Side-chain swaps in a minibinder against a streptococcal Knr4/Smi1-like protein

The target was a Knr4/Smi1-like domain-containing protein from Streptococcus, possibly a single domain of it. Its site combined a charged region of strands and loops, bearing an exposed phenylalanine, with a largely helical region rich in hydrophobic side chains. Nothing here rests on binding measurements; every structure and outcome was predicted.

Target sequence: MLRIFPFDQIGVSDALVQFERKYKLILPEEYRNFLLKYNGGITLQTSFKIKKESSDIRAFYGFENAEYEYNFQYLMDHDFLSDYIEVDYLPIAEDSFGNYILLGIAKQNYNQIAFFDHEKQKIIPFLVSFKEFLGSIKSKVCKIKSIDERIQKMKEVNSPVIVDDELKAIWQEEIDKYAGREQVIVKL

Starting binder sequence: MSRERRRRLYRRYQRRLKRAKKRGSKAAIPLFEALPFPDSTPEANEAYFALKAAEFERLLDEAEALD

A model of the two together, with the target as the first chain:
């Protein structure tokens, strides 16, 4: 069950039309519906295992108001997508380790999920649909803890790391980022 | 620091943790697990690790030397 902090959906329908025109492709309906409903988003404590491959998922890409590094506009501006589109895949999500979740966009692999392994430089087909892939995902309910709760946990695990002002600032920025936000369960 | 550099540092750290687990290192494994701070997201851990990489590498080296 996938849980996501979705991006803002404003303007996504128009962005999809422009994206499909630019790359001369038709997005699989399951993925198109996911973008219209959620516009991608941030995934915390989220993992998958298919065949012999497992990883986390950091984010699904989105349009418009999606976070900068997870925005398709950023990916287009840096020419990230074209090498994968040339081999009939669209990157749709990334893990924490430099790997990518790919979606098939040609007739022979349409709507099929693959995994790009950065260390192997290899595309590994999973031979499951986008919707089947979402069904394989496990997301924990994520609670963003206070600075005091985190300091207590560090003591409990006997961490030798001193909690300095720089660490507290990073933690505070994270707390502020998720303040008032809730995970939603993805249902297509 | 670029996104790609932050991710390379984080991957190097994760490979060290994997090797420490294979060796059964009793001194290093708890430190490796605490350095992605237990309640921080991967993004926050990556940011702090990138800021303090030399200090964390030294702490990990010292822990592995005890094994």
């Amino acid at each position: 069950m996938l849980r996501i902090f979705p991006f803002d959906q404003i303007g996504v329908s128009d962005a999809l039309v422009q994206f499909e025109r630019k790359y001369k492709l038709i997005l699989p309906e399951e993925y198109r519906n996911f973008l219209l409903k959620y516009n991608g988003g941030i995934t915390l404590q989220t993992s998958f295992k298919i065949k012999k491959e497992s990883s986390d998922i950091r984010a699904f890409y989105g349009f418009e108001n999606a976070e900068y590094e997870y925005n398709f506009q950023y990916l287009m501006d840096h020419d990230f997508l074209s090498d994968y589109i040339e081999v009939d895949y669209l990157p749709i999500a990334e893990d924490s380790f430099g790997n990518y979740i790919l979606l098939g966009i040609a007739k022979q692999n349409y709507n099929q999920i693959a995994f790009f392994d950065h260390e192997k430089q290899k595309i590994i087909p999973f031979l499951v649909s986008f919707k089947e892939f979402l069904g394989s995902i496990k997301s924990k309910v994520c609670k963003i803890k206070s600075i005091d709760e985190r300091i207590q946990k560090m003591k409990e695990v006997n961490s030798p790391v001193i909690v300095d002002d720089e660490l507290k600032a990073i933690w505070q920025e994270e707390i502020d980022k998720y303040a008032g936000r809730e995970q939603v369960i993805v249902k297509l | 620091m670029s996104r790609e550099r932050r991710r390379r540092l984080y991957r190097r750290y994760q490979r060290r943790l994997k090797r420490a687990k294979k060796r059964g290192s009793k001194a290093a494994i708890p430190l490796f697990e605490a350095l992605p701070f237990p309640d921080s997201t991967p993004e926050a851990n990556e940011a702090y690790f990138a800021l303090k990489a030399a200090e964390f590498e030294r702490l990990l080296d010292e822990a592995e030397a005890l094994d």

The 67-residue binder had three helices. Helix 1 faced the target's Glu69, Glu94 and Phe97, helix 2 ended near its Pro160, and the following loop and helix 3 lay along its hydrophobic patch. Each variant was built on the current lead, initially this design.

The first variant combined E43Q and A44R in helix 3. Glu43 had formed a salt bridge with target Lys177, while Ala44 grazed target Ile170 and Glu174. It scored far below the start and had no reliable pose. Arginine may have been too bulky, but the swaps were not separated.

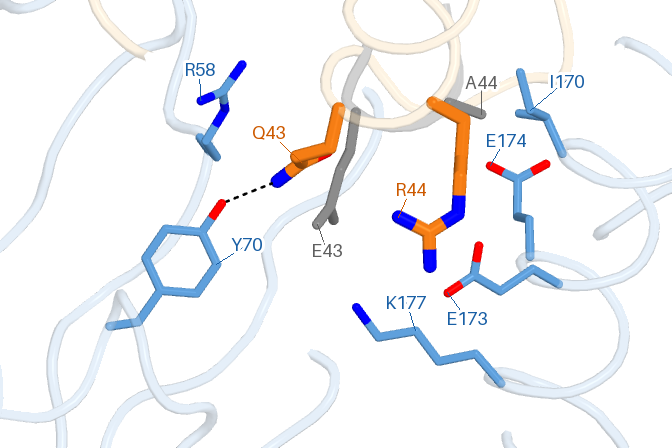
E43Q and A44R near target Ile170, Glu174 and Lys177, with old side chains gray, new ones orange and target residues blue. Here and below, any dashes link polar atoms that lie close in one sampled model; the discussion ignores those that don't recur across predictions.

K52H replaced a helix 3 lysine that paired with target Asp164 and Glu166. This variant scored far above the start and became the current lead. His52 hydrogen-bonded to Glu166, and binder Arg11 gained a salt bridge with target Glu119. Giving up two salt bridges might look costly, but exposed ion pairs often contribute little, and the shorter side chain perhaps let the binder settle better.

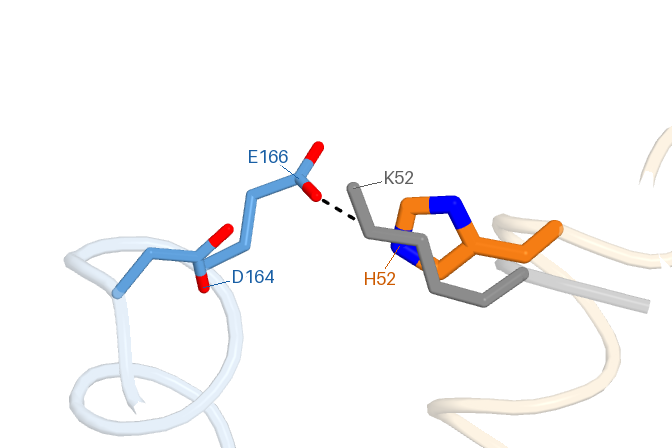
K52H beside target Asp164 and Glu166.

Q14R changed a helix 1 glutamine that had no consistent target partner. It scored below the current lead. Arg14 lay against target Phe97, but binder Arg3, Arg7 and Arg11 each lost a contact, suggesting that the gain came at its neighbours' expense in this pose.

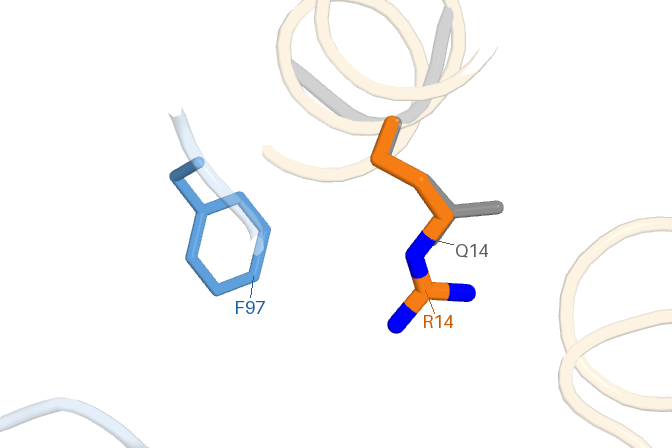
Q14R near target Phe97, with the old binder laid onto the new pose.

R7L and A44N came together. Arg7, in helix 1, had paired with target Glu94 and touched target Arg58 and Ser96; Ala44 skimmed target Ile170 and Glu174. The pair scored far below the current lead, with no dependable placement. The lost charge, crowding at position 44, or both could have been responsible.

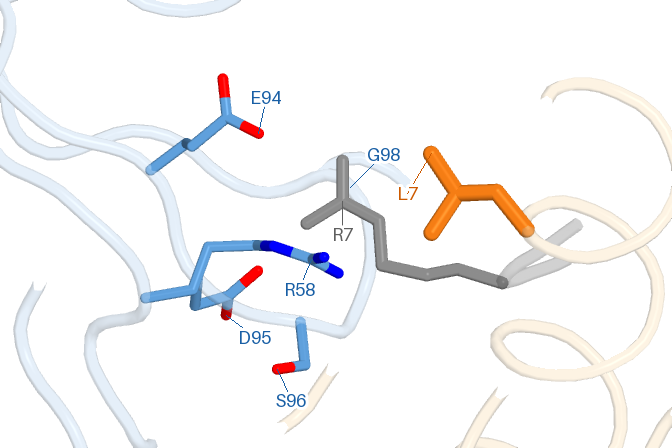
R7L near target Arg58, Glu94 and Ser96.

D39E lengthened a loop aspartate touching target Lys145, while Y48N replaced a helix 3 tyrosine resting on target Leu167 and Ile170. The result scored far below the current lead. The binder shifted, Glu39 kept its partner, and Asn48 retained only Leu167. A small polar amide probably covered this hydrophobic surface poorly, although D39E may have contributed.

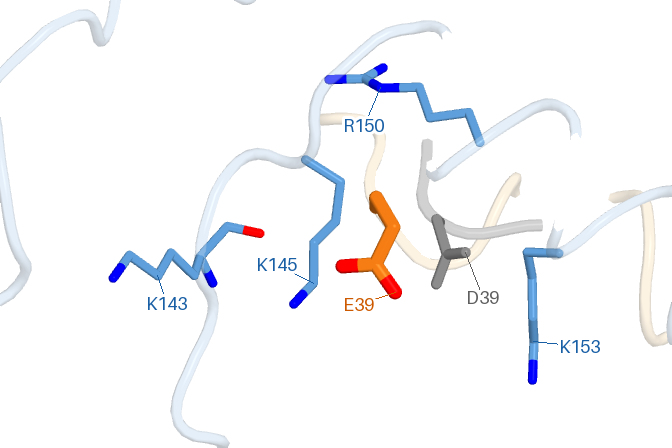
D39E near target Lys145, Arg150 and Lys153.

S40L was paired with E43D. Loop residue Ser40 had hydrogen-bonded to target Trp171, and Glu43 engaged target Tyr70 and Lys177. They scored far below the current lead. In an altered pose, Leu40 touched target Lys145, while Asp43 paired with target Arg58 and Lys177 but sat near the target's acidic Glu67 and Glu174. Lost hydrogen bonds and repulsion were both plausible costs.

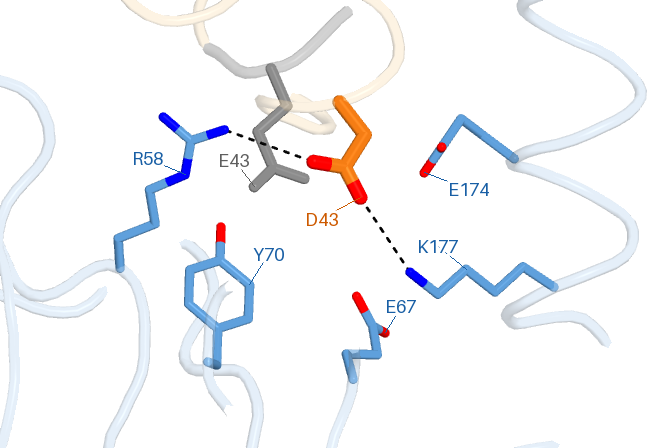
E43D among target Arg58, Glu67, Tyr70, Glu174 and Lys177.

E46L exchanged a helix 3 glutamate that formed a salt bridge with target Arg58. It scored below the current lead. Leu46 found no lasting contact, which suggested that the negative charge facing that arginine had been useful.

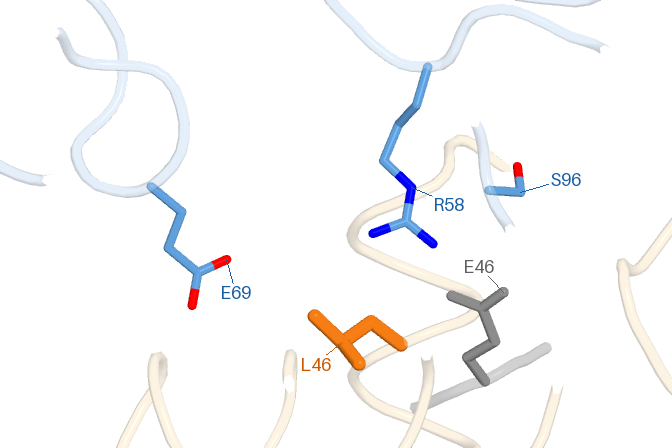
E46L near target Arg58, Glu69 and Ser96.

R3S accompanied Y48N. Arg3, early in helix 1, had held target Glu69 through a salt bridge and a backbone hydrogen bond, and Tyr48 covered target Leu167 and Ile170. This combination scored far below the current lead. Ser3 hardly reached Glu69, while Asn48 still touched both hydrophobic residues. The two variants carrying Y48N pointed to a need for the ring, but neither isolated it.

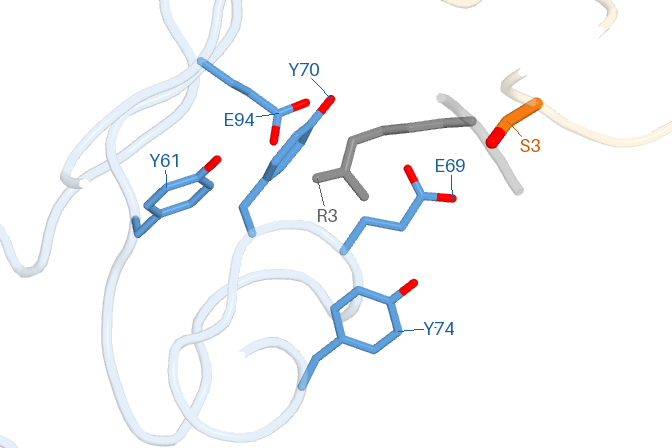
R3S near target Glu69, Tyr70 and Tyr74.

In R3V with T41H, Arg3 had again been engaging target Glu69, while loop residue Thr41 touched target Leu44 and hydrogen-bonded to target Glu174. The variant scored far below the current lead. The binder moved, Val3 touched Glu69 without a charge to pair, and His41 reached target Ile42 but kept only the backbone hydrogen bond to Glu174. Extra packing apparently did not repay the polar losses.

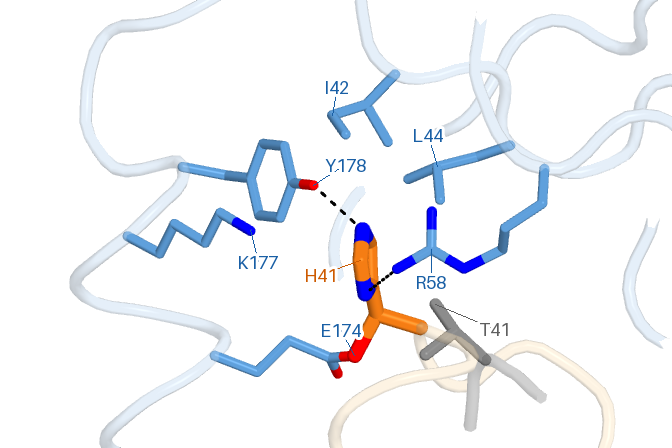
T41H near target Ile42, Leu44 and Glu174.

R15Q in helix 1 and L51Y in helix 3 changed residues that only brushed target Glu119 and Ile170, respectively. Together they scored far below the current lead, and no trustworthy pose emerged. Such faint original contacts did not explain the drop.

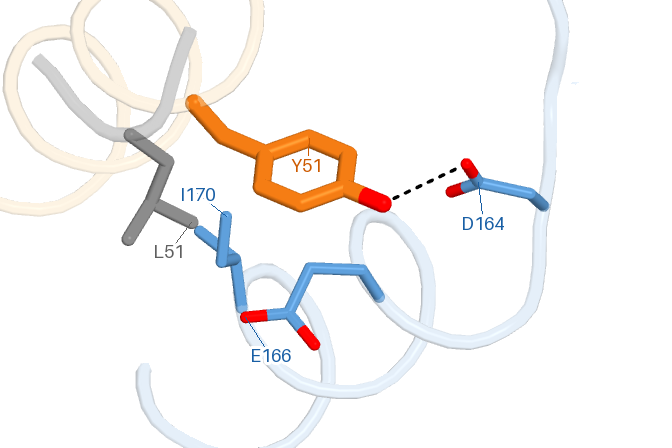
L51Y near target Asp164, Glu166 and Ile170.

A34I enlarged a helix 2 alanine at the edge of the target loop from Ser159 to Val161. It scored below the current lead. Ile34 rested on Val161, but binder Arg7 and Arg11 changed partners, so the added bulk may have disturbed the fit farther away.

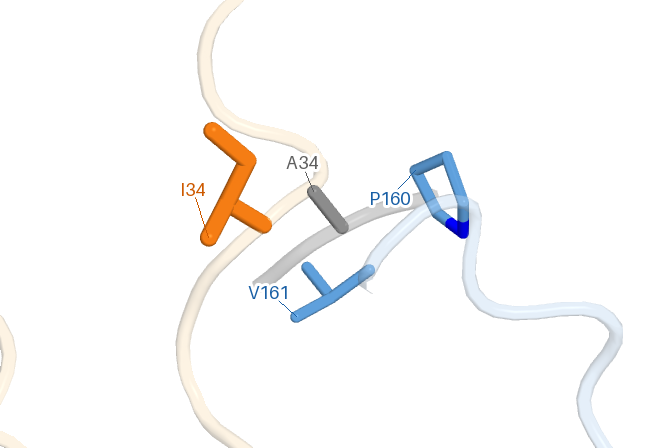
A34I beside target Pro160 and Val161.

R6K altered a helix 1 arginine with no regular partner, and F37N replaced a loop phenylalanine nestled among target Met154, Val161, Leu167 and Trp171. This variant scored far below the current lead. The pose changed, and neither new residue held a contact. Removing the ring from its hydrophobic pocket was the likelier cause, though that swap was not tested alone.

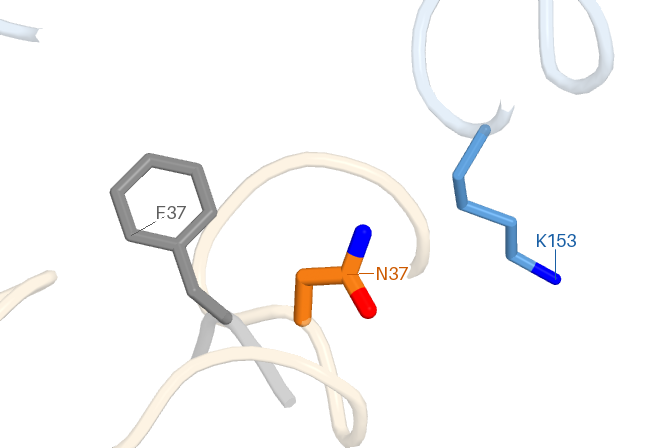
F37N near target Lys153, with the old binder laid onto the new pose.

E33K came with P42H. Glu33, in helix 2, had leaned on target Pro160, and Pro42, at the start of helix 3, lightly touched target Arg58 and Ser96. The pair scored above the current lead and was carried forward with K52H. In a shifted pose, Lys33 made a backbone hydrogen bond with target Ser159, and His42 lay against Arg58 and hydrogen-bonded to Ser96. Either new polar contact may have helped.

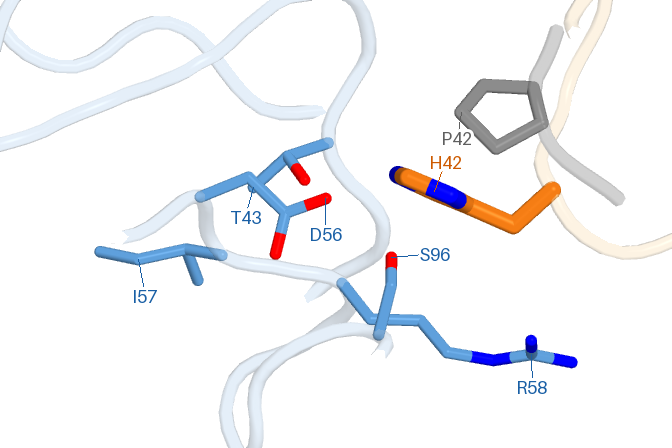
P42H near target Asp56, Arg58 and Ser96.

R15P and E43M followed. Arg15 now touched target Phe97 and hydrogen-bonded to its backbone, while Glu43 lay against target Tyr68 and Tyr70, hydrogen-bonding to the latter. The variant scored far below the current lead and could not be placed reliably. Proline may have disrupted helix 1, and methionine was probably a poor substitute for a carboxylate.

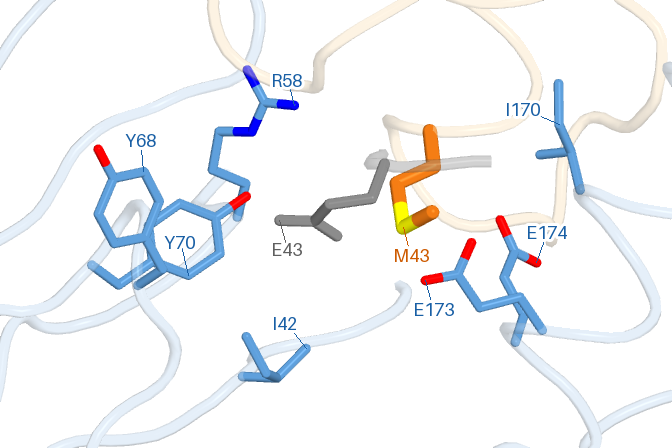
E43M near target Arg58, Tyr68 and Tyr70.

A44W, on its own, replaced the alanine grazing target Ile170 and Glu174. It scored far below the current lead. Trp44 reached target Arg150 and Trp171, but the binder was displaced, and its Lys33 and Ala34 lost contacts. Together with the paired arginine and asparagine swaps, this suggested that position 44 had little room to spare.

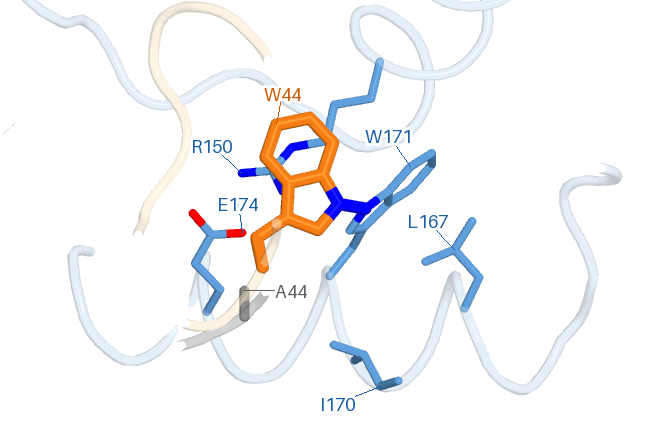
A44W among target Arg150, Ile170, Trp171 and Glu174.

Q14R was then combined with T41S. Gln14 now touched target Phe97, and Thr41 contacted target Leu44, Glu174 and Tyr178. This variant scored above the current lead and replaced it. Arg14 touched Phe97, formed a salt bridge with target Asp56 and hydrogen-bonded to target Ser96, while Ser41 preserved both hydrogen bonds to Glu174. Q14R alone had scored below an earlier lead, so the intervening pose shift may have brought new partners within reach, although T41S could also have supplied the gain.

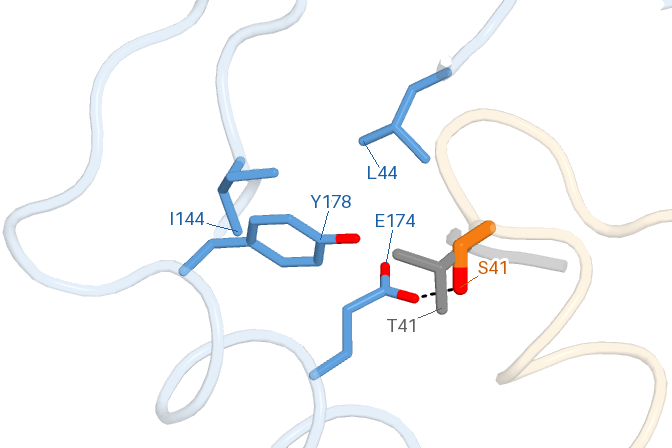
T41S near target Leu44, Glu174 and Tyr178.

R7E reversed the charge of an arginine that paired with target Glu94, touched target Glu69 and sat near target Arg58. It scored below the current lead. Glu7 lay close to Glu94, so an attraction had probably become a repulsion.

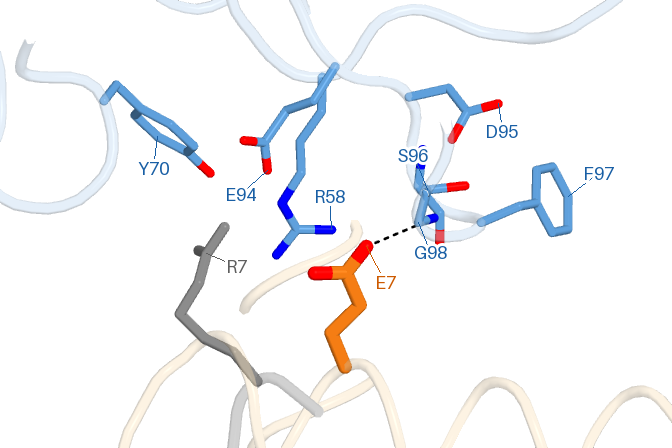
R7E near target Arg58, Glu94 and Ser96.

The best design carried Q14R, E33K, T41S, P42H and K52H. It scored far above the start, with a confidently predicted interface.

Final binder sequence: MSRERRRRLYRRYRRRLKRAKKRGSKAAIPLFKALPFPDSSHEANEAYFALHAAEFERLLDEAEALD

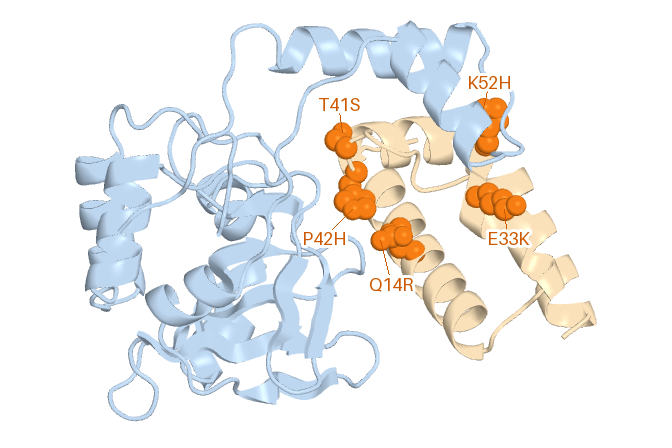
The final complex, with the target pale blue, the binder pale orange and side chains that differ from the start as orange spheres.

The predictions favored a binder that matched both regions of the site. On the hydrophobic side, that meant aromatic rings at binder positions 37 and 48, covering target Met154, Val161, Leu167, Ile170 and Trp171, and small hydroxyl side chains at 40 and 41 for hydrogen bonds to target Trp171 and Glu174. Those preferences rested on paired swaps. Single swaps supported a small residue at 44, alanine over isoleucine at 34, and histidine at 52 facing target Glu166.

On the charged side, the predictions favored binder Arg7 opposite target Glu94 and binder Glu46 opposite target Arg58. With less direct support, they favored binder Arg3 near target Glu69, Arg14 and Arg15 around target Phe97 in the final pose, and polar His42 and Glu43 reaching target Asp56 and Tyr70. The changes to avoid were added bulk at close approaches, small amides in place of the aromatic rings, lost or reversed charges at 7 and 46, and probably proline within helix 1.